Biochemist: Which surface does this 64-residue minibinder cover on its target, a nucleotidyltransferase family protein from Nitrososphaerota?

Target: MTQALILAGGRGERLRPITDYVPKPLVPLDNIPLLEWQLRYLQQFDIYDVVICAGYKTELIQNFLNRGRYSQVNISVESEPLGTGGAIKNAANYIHDEFYVLNGDIITDIDINLIKHNHVASVPLRTQFGTLNIKGDSIVEFNEKQIIKDRWINAGIYHFGTDVLKDLPIKGDIERTLFPVWAQKGKLKVAKFPNAKWYSIDSFKDLHKCSSHVRDIITPKSPY

Starting binder: GSEELEEAIMRLFQEMFQSFLEMLKEEDDDDDDDDDEDTEEAQEEFIDQFEKRARALEEELRNQ

Predicted complex (target, then binder):
């Protein structure tokens, strides 16, 4: 049975003042906690074996899981900030075999089953402004589209086996430690999702933008 | 205890943010640029009001 880790270790500074009182996973998005949206996303793919990697106000997260009928979900507690790589390694005792990693601020309709072993999910880079291709002082292309062609970003969903654990740092971000090394060795592959809806929730502006769309992105499983 | 405060803060936030979102919908600016000055100003006002009310609630519960 495939497991998932949700990386929820940050303090949520850009969502102050609410995050002075509650951890970021419990901040509501369209009246439902961010963490619950992510649990519903995983349930769309029959992923119920979930570990939350967290260190800030984790007792509140546990209370939420118990009241929300998610008592089977485990919390891997970080006693200090470990970074994304350290958080995964700290959760090693919960990991049996193949697992997904989901950044705790991502709302998406990416089909997680299409993210194969040792793949990182990716979406196109977006900008609020048109872009220019330039050569010296000359503009050679004026691009009005908000999606930048052929530039791909880390979408914050990974698929690994337990062999990743030995290469993870005790403390440090996976993006600055394991990923560069594995990329140089050809061990890190990309799953591209050019048409996926994808939001990273980091600020009140992100909450506002995503609120009108989230129910179209994350849909409960059909009862039929 | 501290769970009472967090639950109260969550209710306060949900109520205020829902009102904020409804106010933005009444302007009929569904396809506006997210960086427009009116939206940013409204968001800053929301944050300031929420913080004031959250601090008042925290003070009230501490004095019980």
């Amino acid at each position: 049975m495939t497991q998932a880790l949700i990386l929820a270790g940050g303090r949520g500074e850009r969502l102050r003042p609410i995050t002075d009182y509650v951890p970021k996973p419990l901040v509501p998005l369209d009246n439902i906690p961010l963490l619950e949206w992510q649990l519903r996303y995983l349930q769309q793919f029959d992923i119920y074996d979930v570990v939350i990697c967290a260190g800030y106000k984790t007792e509140l997260i546990q209370n939420f899981l118990n009241r929300g009928r998610y008592s089977q979900v485990n919390i891997s507690v970080e006693s200090e900030p470990l970074g994304t790589g350290g958080a995964i390694k700290n959760a090693a005792n919960y990991i049996h075999d193949e697992f997904y990693v989901l950044n705790g601020d991502i709302i998406t309709d990416i089909d997680i089953n299409l993210i194969k072993h040792n793949h990182v999910a990716s979406v196109p880079l977006r900008t609020q402004f048109g872009t220019l291709n330039i050569k010296g002082d000359s503009i050679v292309e004026f691009n009005e589209k908000q999606i930048i062609k052929d530039r791909w970003i880390n979408a914050g969903i990974y698929h690994f086996g337990t062999d990743v654990l030995k290469d993870l740092p005790i403390k440090g971000d996976i993006e600055r430690t394991l990923f560069p090394v594995w990329a140089q060795k050809g061990k890190l592959k990309v799953a591209k999702f050019p048409n996926a809806k994808w939001y990273s929730i980091d600020s009140f502006k992100d909450l506002h933008k995503c609120s009108s769309h989230v129910r179209d992105i994350i849909t409960p499983k059909s009862p039929y | 205890g501290s769970e009472e405060l967090e639950e109260a803060i969550m209710r306060l936030f949900q109520e205020m943010f829902q009102s904020f979102l409804e106010m933005l919908k009444e302007e009929d600016d569904d396809d506006d640029d997210d960086d427009d000055e009116d939206t940013e100003e409204a968001q800053e006002e929301f944050i300031d009001q929420f913080e004031k009310r959250a601090r008042a609630l925290e003070e009230e519960l501490r004095n019980q």

Structural biologist: Its two helices cover a largely hydrophobic patch with polar edges, formed by the target's N-terminal region and a helix near its C-terminus. All structures and binding outcomes here are computational estimates, and none has been measured.

Biochemist: What happens in the first round, with binder edits D35I and A54K?

Structural biologist: Predicted affinity falls sharply. D35 forms a salt bridge with target K205, and A54 sits against target Y21. Losing the bridge or crowding the tyrosine could each matter, but the variant has no reliable pose to examine.

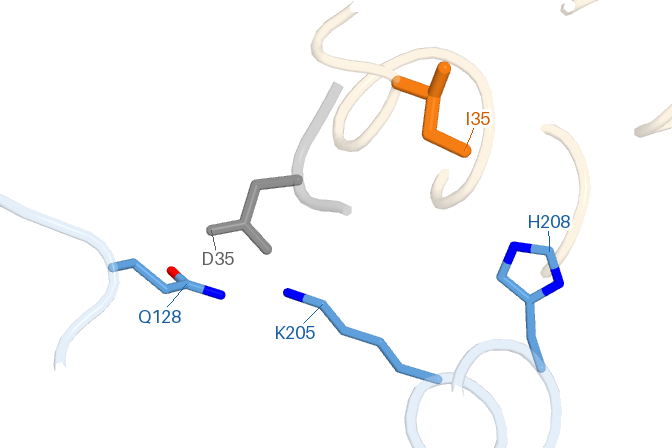
D35I overlaid on the earlier pose near target Q128, K205 and H208, with the old side chain gray, the new orange and target residues blue. Dashes in these pictures mark polar contacts in a single prediction; the text counts only contacts that most of the models share.

Biochemist: And F13M, in the first helix?

Structural biologist: It is predicted to be strongly deleterious. F13 nestles among target I18, P28 and F204, while the methionine variant cannot be placed confidently. A flexible hydrophobic chain is apparently no substitute for that ring.

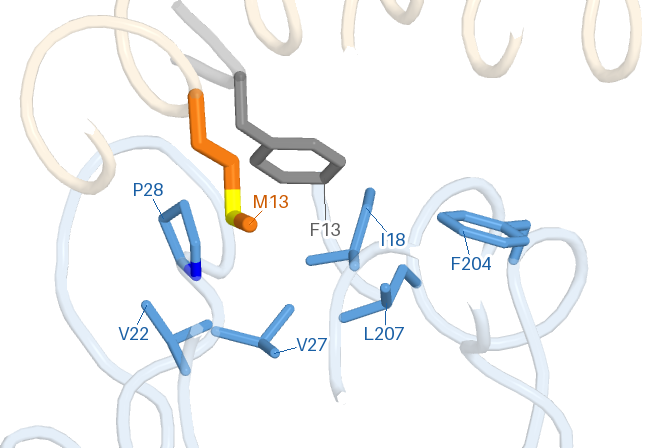
F13M with target I18, P28 and F204.

Biochemist: What about D34A?

Structural biologist: That is predicted to be neutral, so the parent sequence stays. D34 rests against target K209, whereas alanine only grazes target H208. The aspartate seems to contribute little.

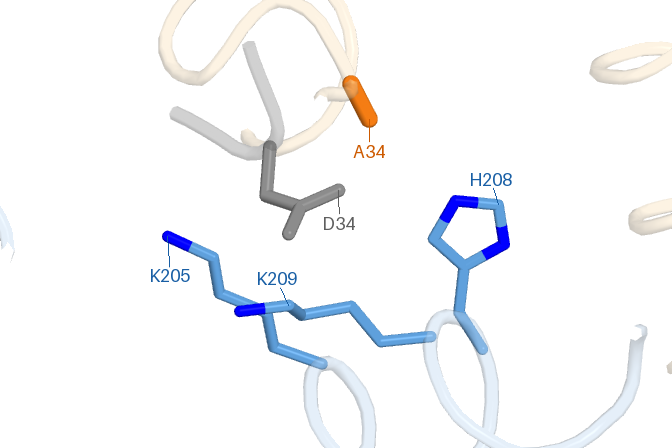
D34A with target K205, H208 and K209.

Biochemist: How do F13Q and T39R fare together?

Structural biologist: They underperform badly in silico, with no dependable pose. Glutamine puts a polar amide where F13 meets hydrophobic partners, a plausible cause. However, T39, which skims target H208, changes too.

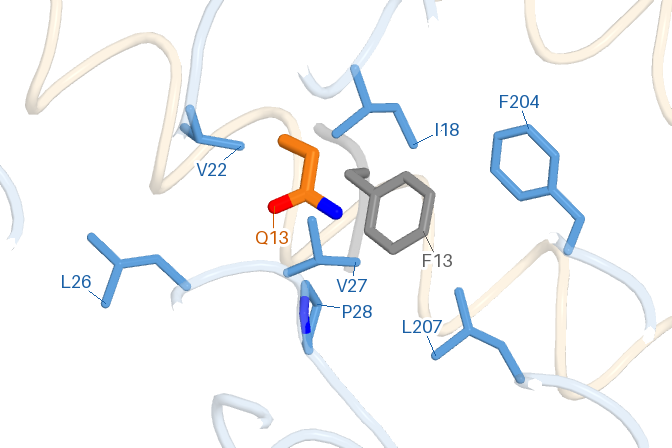
F13Q with target I18, P28 and F204.

Biochemist: And F17Y with I47V and E51Q?

Structural biologist: Predicted affinity drops steeply. In the parent sequence, F17 contacts target L207 and H208, I47 meets target F204, and E51 lies against target P17. The added hydroxyl, shorter chain and lost charge cannot be assessed separately, and the variant's placement is uncertain.

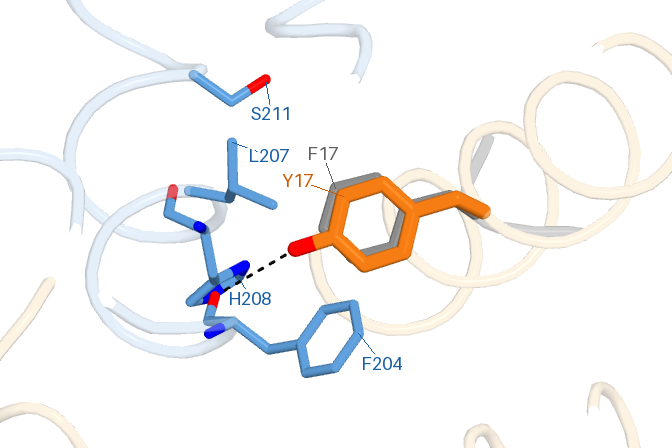
F17Y with target F204, L207, H208 and S211.

Biochemist: What does M10I do?

Structural biologist: It is predicted to be beneficial and joins the parent sequence. Methionine reaches target V22, L26 and P28; isoleucine keeps only V22. Meanwhile, binder E3 settles against target N63, and binder Q14 hydrogen-bonds to the backbone of target N31. The compact side chain may let the helix seat better.

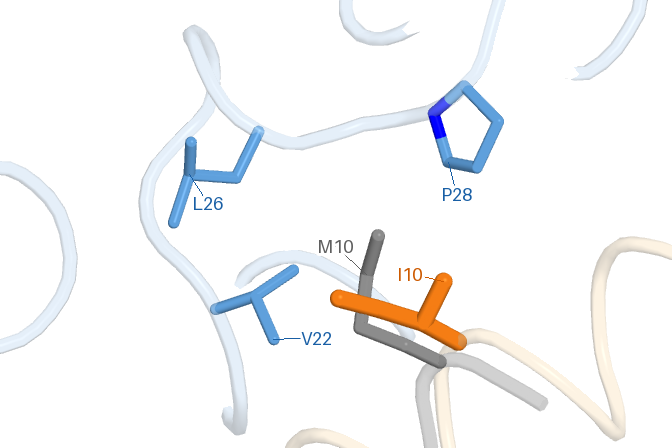
M10I with target V22, L26 and P28.

Biochemist: How about F13W with E58F?

Structural biologist: The pair is predicted to be severely deleterious, and no convincing pose emerges. Tryptophan may be too big for the F13 site, while phenylalanine cannot make E58's hydrogen bond to target Y21. Either could be responsible.

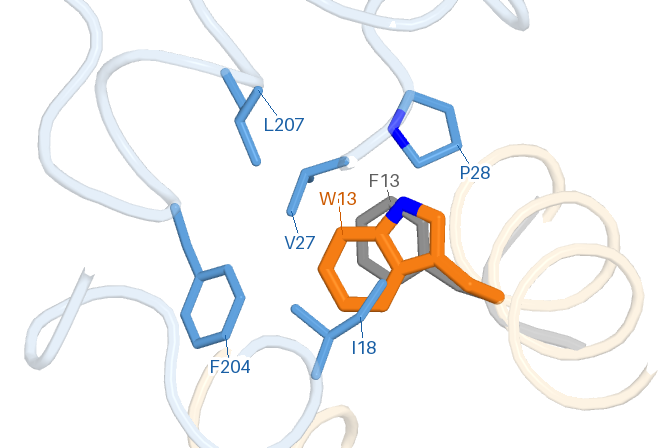
F13W with target I18, P28 and F204.

Biochemist: And I10Q?

Structural biologist: It underperforms the parent sequence in silico. Glutamine retains the contact with target V22 and adds a hydrogen bond to the backbone of target L26. Nearby, binder E6 loses V22 as binder I9 gains it. These contacts don't clearly explain the decline.

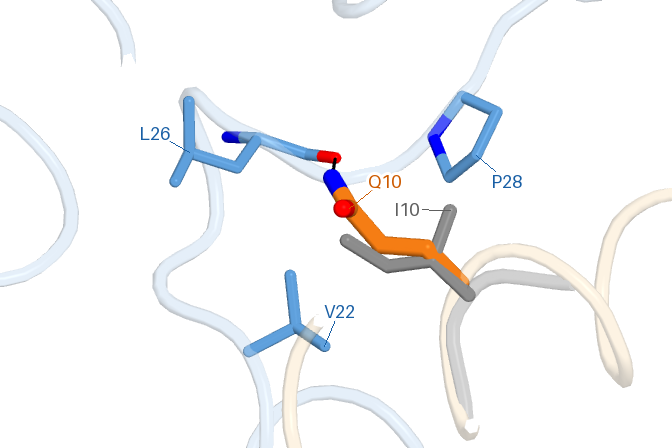
I10Q with target V22, L26 and P28.

Biochemist: What comes of A54V and E58D?

Structural biologist: A large fall in predicted affinity. Both original residues touch target Y21, and neither replacement keeps a stable target contact. The binder shifts, also parting its L5 from Y21 and its E3 from target R67. Valine may crowd the site, or aspartate may be too short for the hydrogen bond.

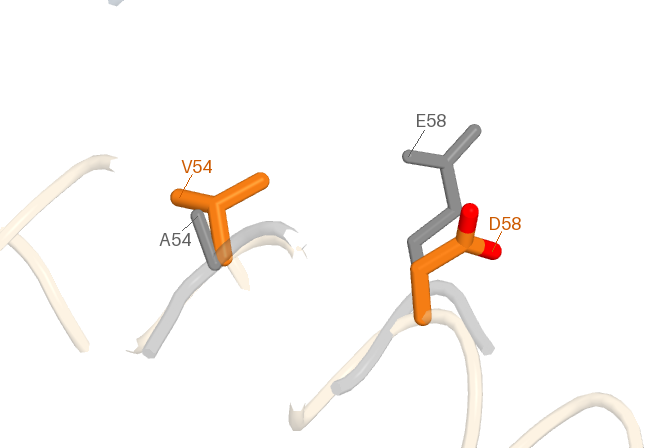
E58D and A54V, with the old binder overlaid on the new pose and no target residue near enough to draw.

Biochemist: What about F13N?

Structural biologist: Predicted affinity plunges, and the pose becomes unreliable. A small polar amide presumably cannot fill the space between target I18, P28 and F204. Together with F13M, this suggests that the ring's shape matters.

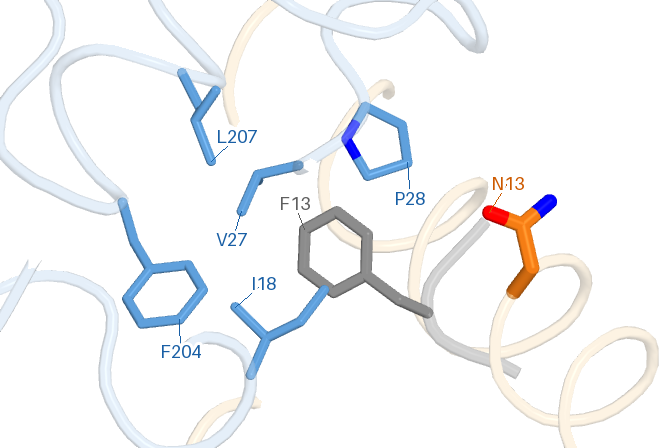
F13N overlaid on the earlier pose, with target I18, P28 and F204.

Biochemist: And Q14W?

Structural biologist: It is predicted to be deleterious. Tryptophan keeps target P28, spreads over target N31, I32 and P33, and moves the backbone hydrogen bond from N31 to target L26. But binder L5 leaves target Y21, and binder E3 loses target R67 and approaches the like-charged target E59. The bulky ring may displace the helix's N-terminal end.

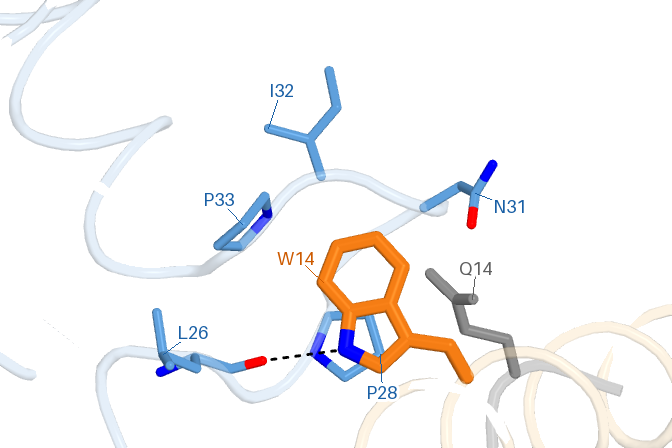
Q14W with target L26, P28, N31, I32 and P33.

Biochemist: How does a round combining Q14I, L21R and D34L go?

Structural biologist: It outperforms in silico, and all three edits carry forward. I14 gives up glutamine's hydrogen bond but lies against target P28 and N31. Where L21 simply touches target H208, the longer, polar R21 hydrogen-bonds to its side chain and backbone and to target S212, also contacting target S211. L34 goes from aspartate's glancing contact to packing against target K205, H208 and K209. No single edit can take the credit.

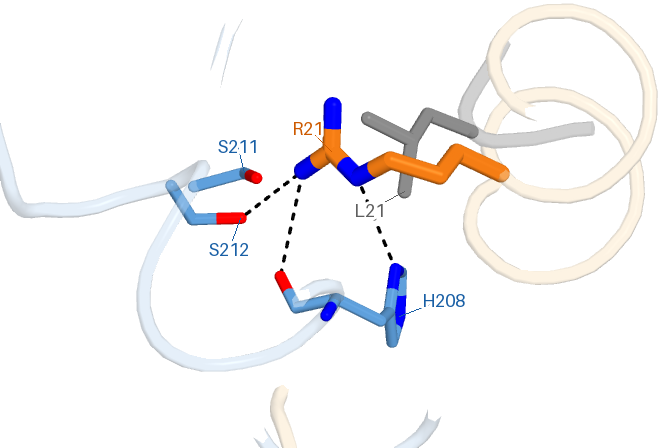
L21R with target H208, S211 and S212.

Biochemist: What about F13E with F17L?

Structural biologist: That variant underperforms heavily in silico and lacks a trustworthy pose. Both rings contact target F204 in the parent sequence. Putting a charge in the hydrophobic F13 site is probably costly, though the smaller L17 may contribute.

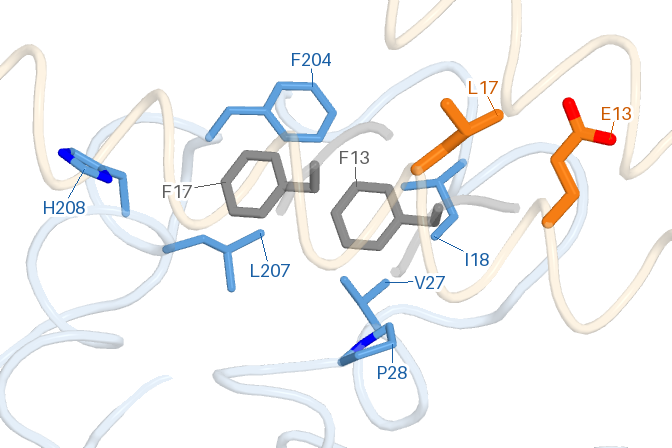
F13E and F17L overlaid on the earlier pose, with target I18, P28, F204, L207 and H208.

Biochemist: And I10Q on the current parent sequence?

Structural biologist: This time it is predicted to be neutral, and I10 stays. Glutamine again keeps target V22 and bonds to the backbone of target L26, now also touching target P28. Binder E6 regains V22 and pairs with target R67, which may offset the earlier penalty.

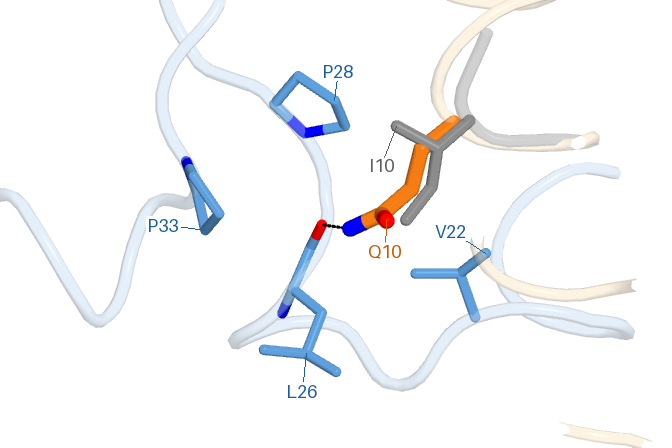
I10Q with target V22, L26, P28 and P33.

Biochemist: What do I9V and E51D do?

Structural biologist: Predicted affinity is essentially unchanged, and neither is kept. V9 loses target V22 but holds target Y21, while D51 touches target P17 as glutamate does. Shortening both seems tolerated.

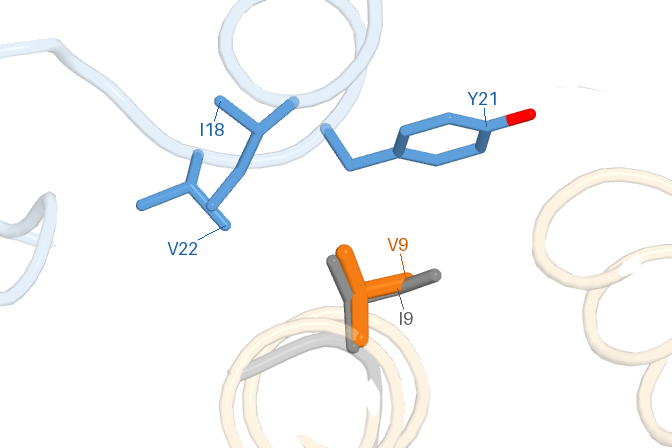
I9V with target I18, Y21 and V22.

Biochemist: And E6M with E27L?

Structural biologist: Predicted affinity rises, and both enter the parent sequence. E6 touches only target L60, whereas methionine also reaches target V22 and L26, a hydrophobic cluster that should suit it. Elsewhere, binder E40 gains a salt bridge to target K205 as binder L34 loses that partner. Position 27 has no lasting target contact before or after, so M6 is the likelier contributor, though it is not tested alone.

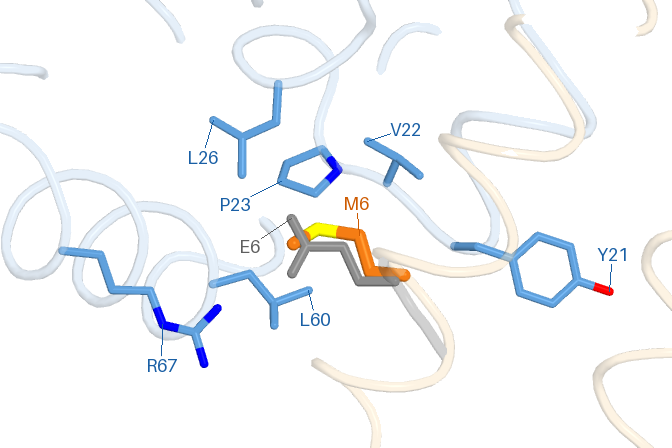
E6M with target V22, L26 and L60.

Biochemist: Which design is best overall?

Structural biologist: That one, carrying E6M, M10I, Q14I, L21R, E27L and D34L. It far outperforms the start in silico, with a confidently modelled interface.

Final binder: GSEELMEAIIRLFIEMFQSFREMLKELDDDDDDLDDEDTEEAQEEFIDQFEKRARALEEELRNQ

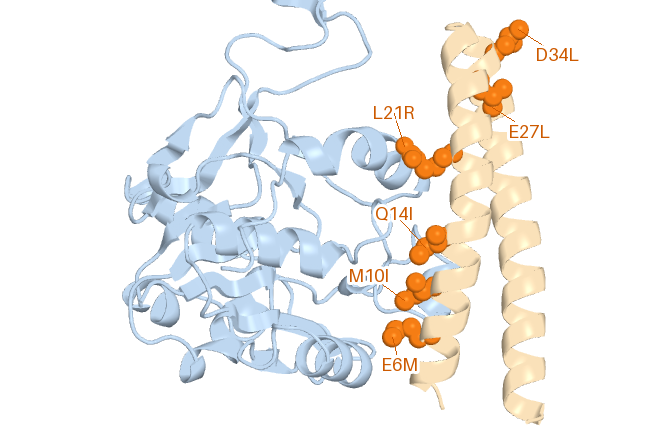
The final complex, with the target pale blue, the binder pale orange and side chains that differ from the start as orange spheres.

Biochemist: So what does this target want from a binder?

Structural biologist: The predictions favor a hydrophobic stripe on the first helix, centered on F13 against target I18, P28 and F204. Beside it, they favor methionine at 6 and isoleucine at 10 near target V22, isoleucine at 14 on target P28, and phenylalanine at 17 toward target L207 and H208. At the edges, the best model has binder R21 hydrogen-bonding to target H208 and S212, and binder E3 and E7 pairing with target R67. On the second helix, small A54 and hydrogen-bonding E58 meet target Y21. The evidence for 6, 17, 21, 54, 58 and isoleucine at 14 comes only from combined edits.

The predictions argue against replacing F13, putting tryptophan at 14, or changing 54 and 58 together to valine and aspartate. Extra contacts seem worthwhile only when the rest of the binder stays seated.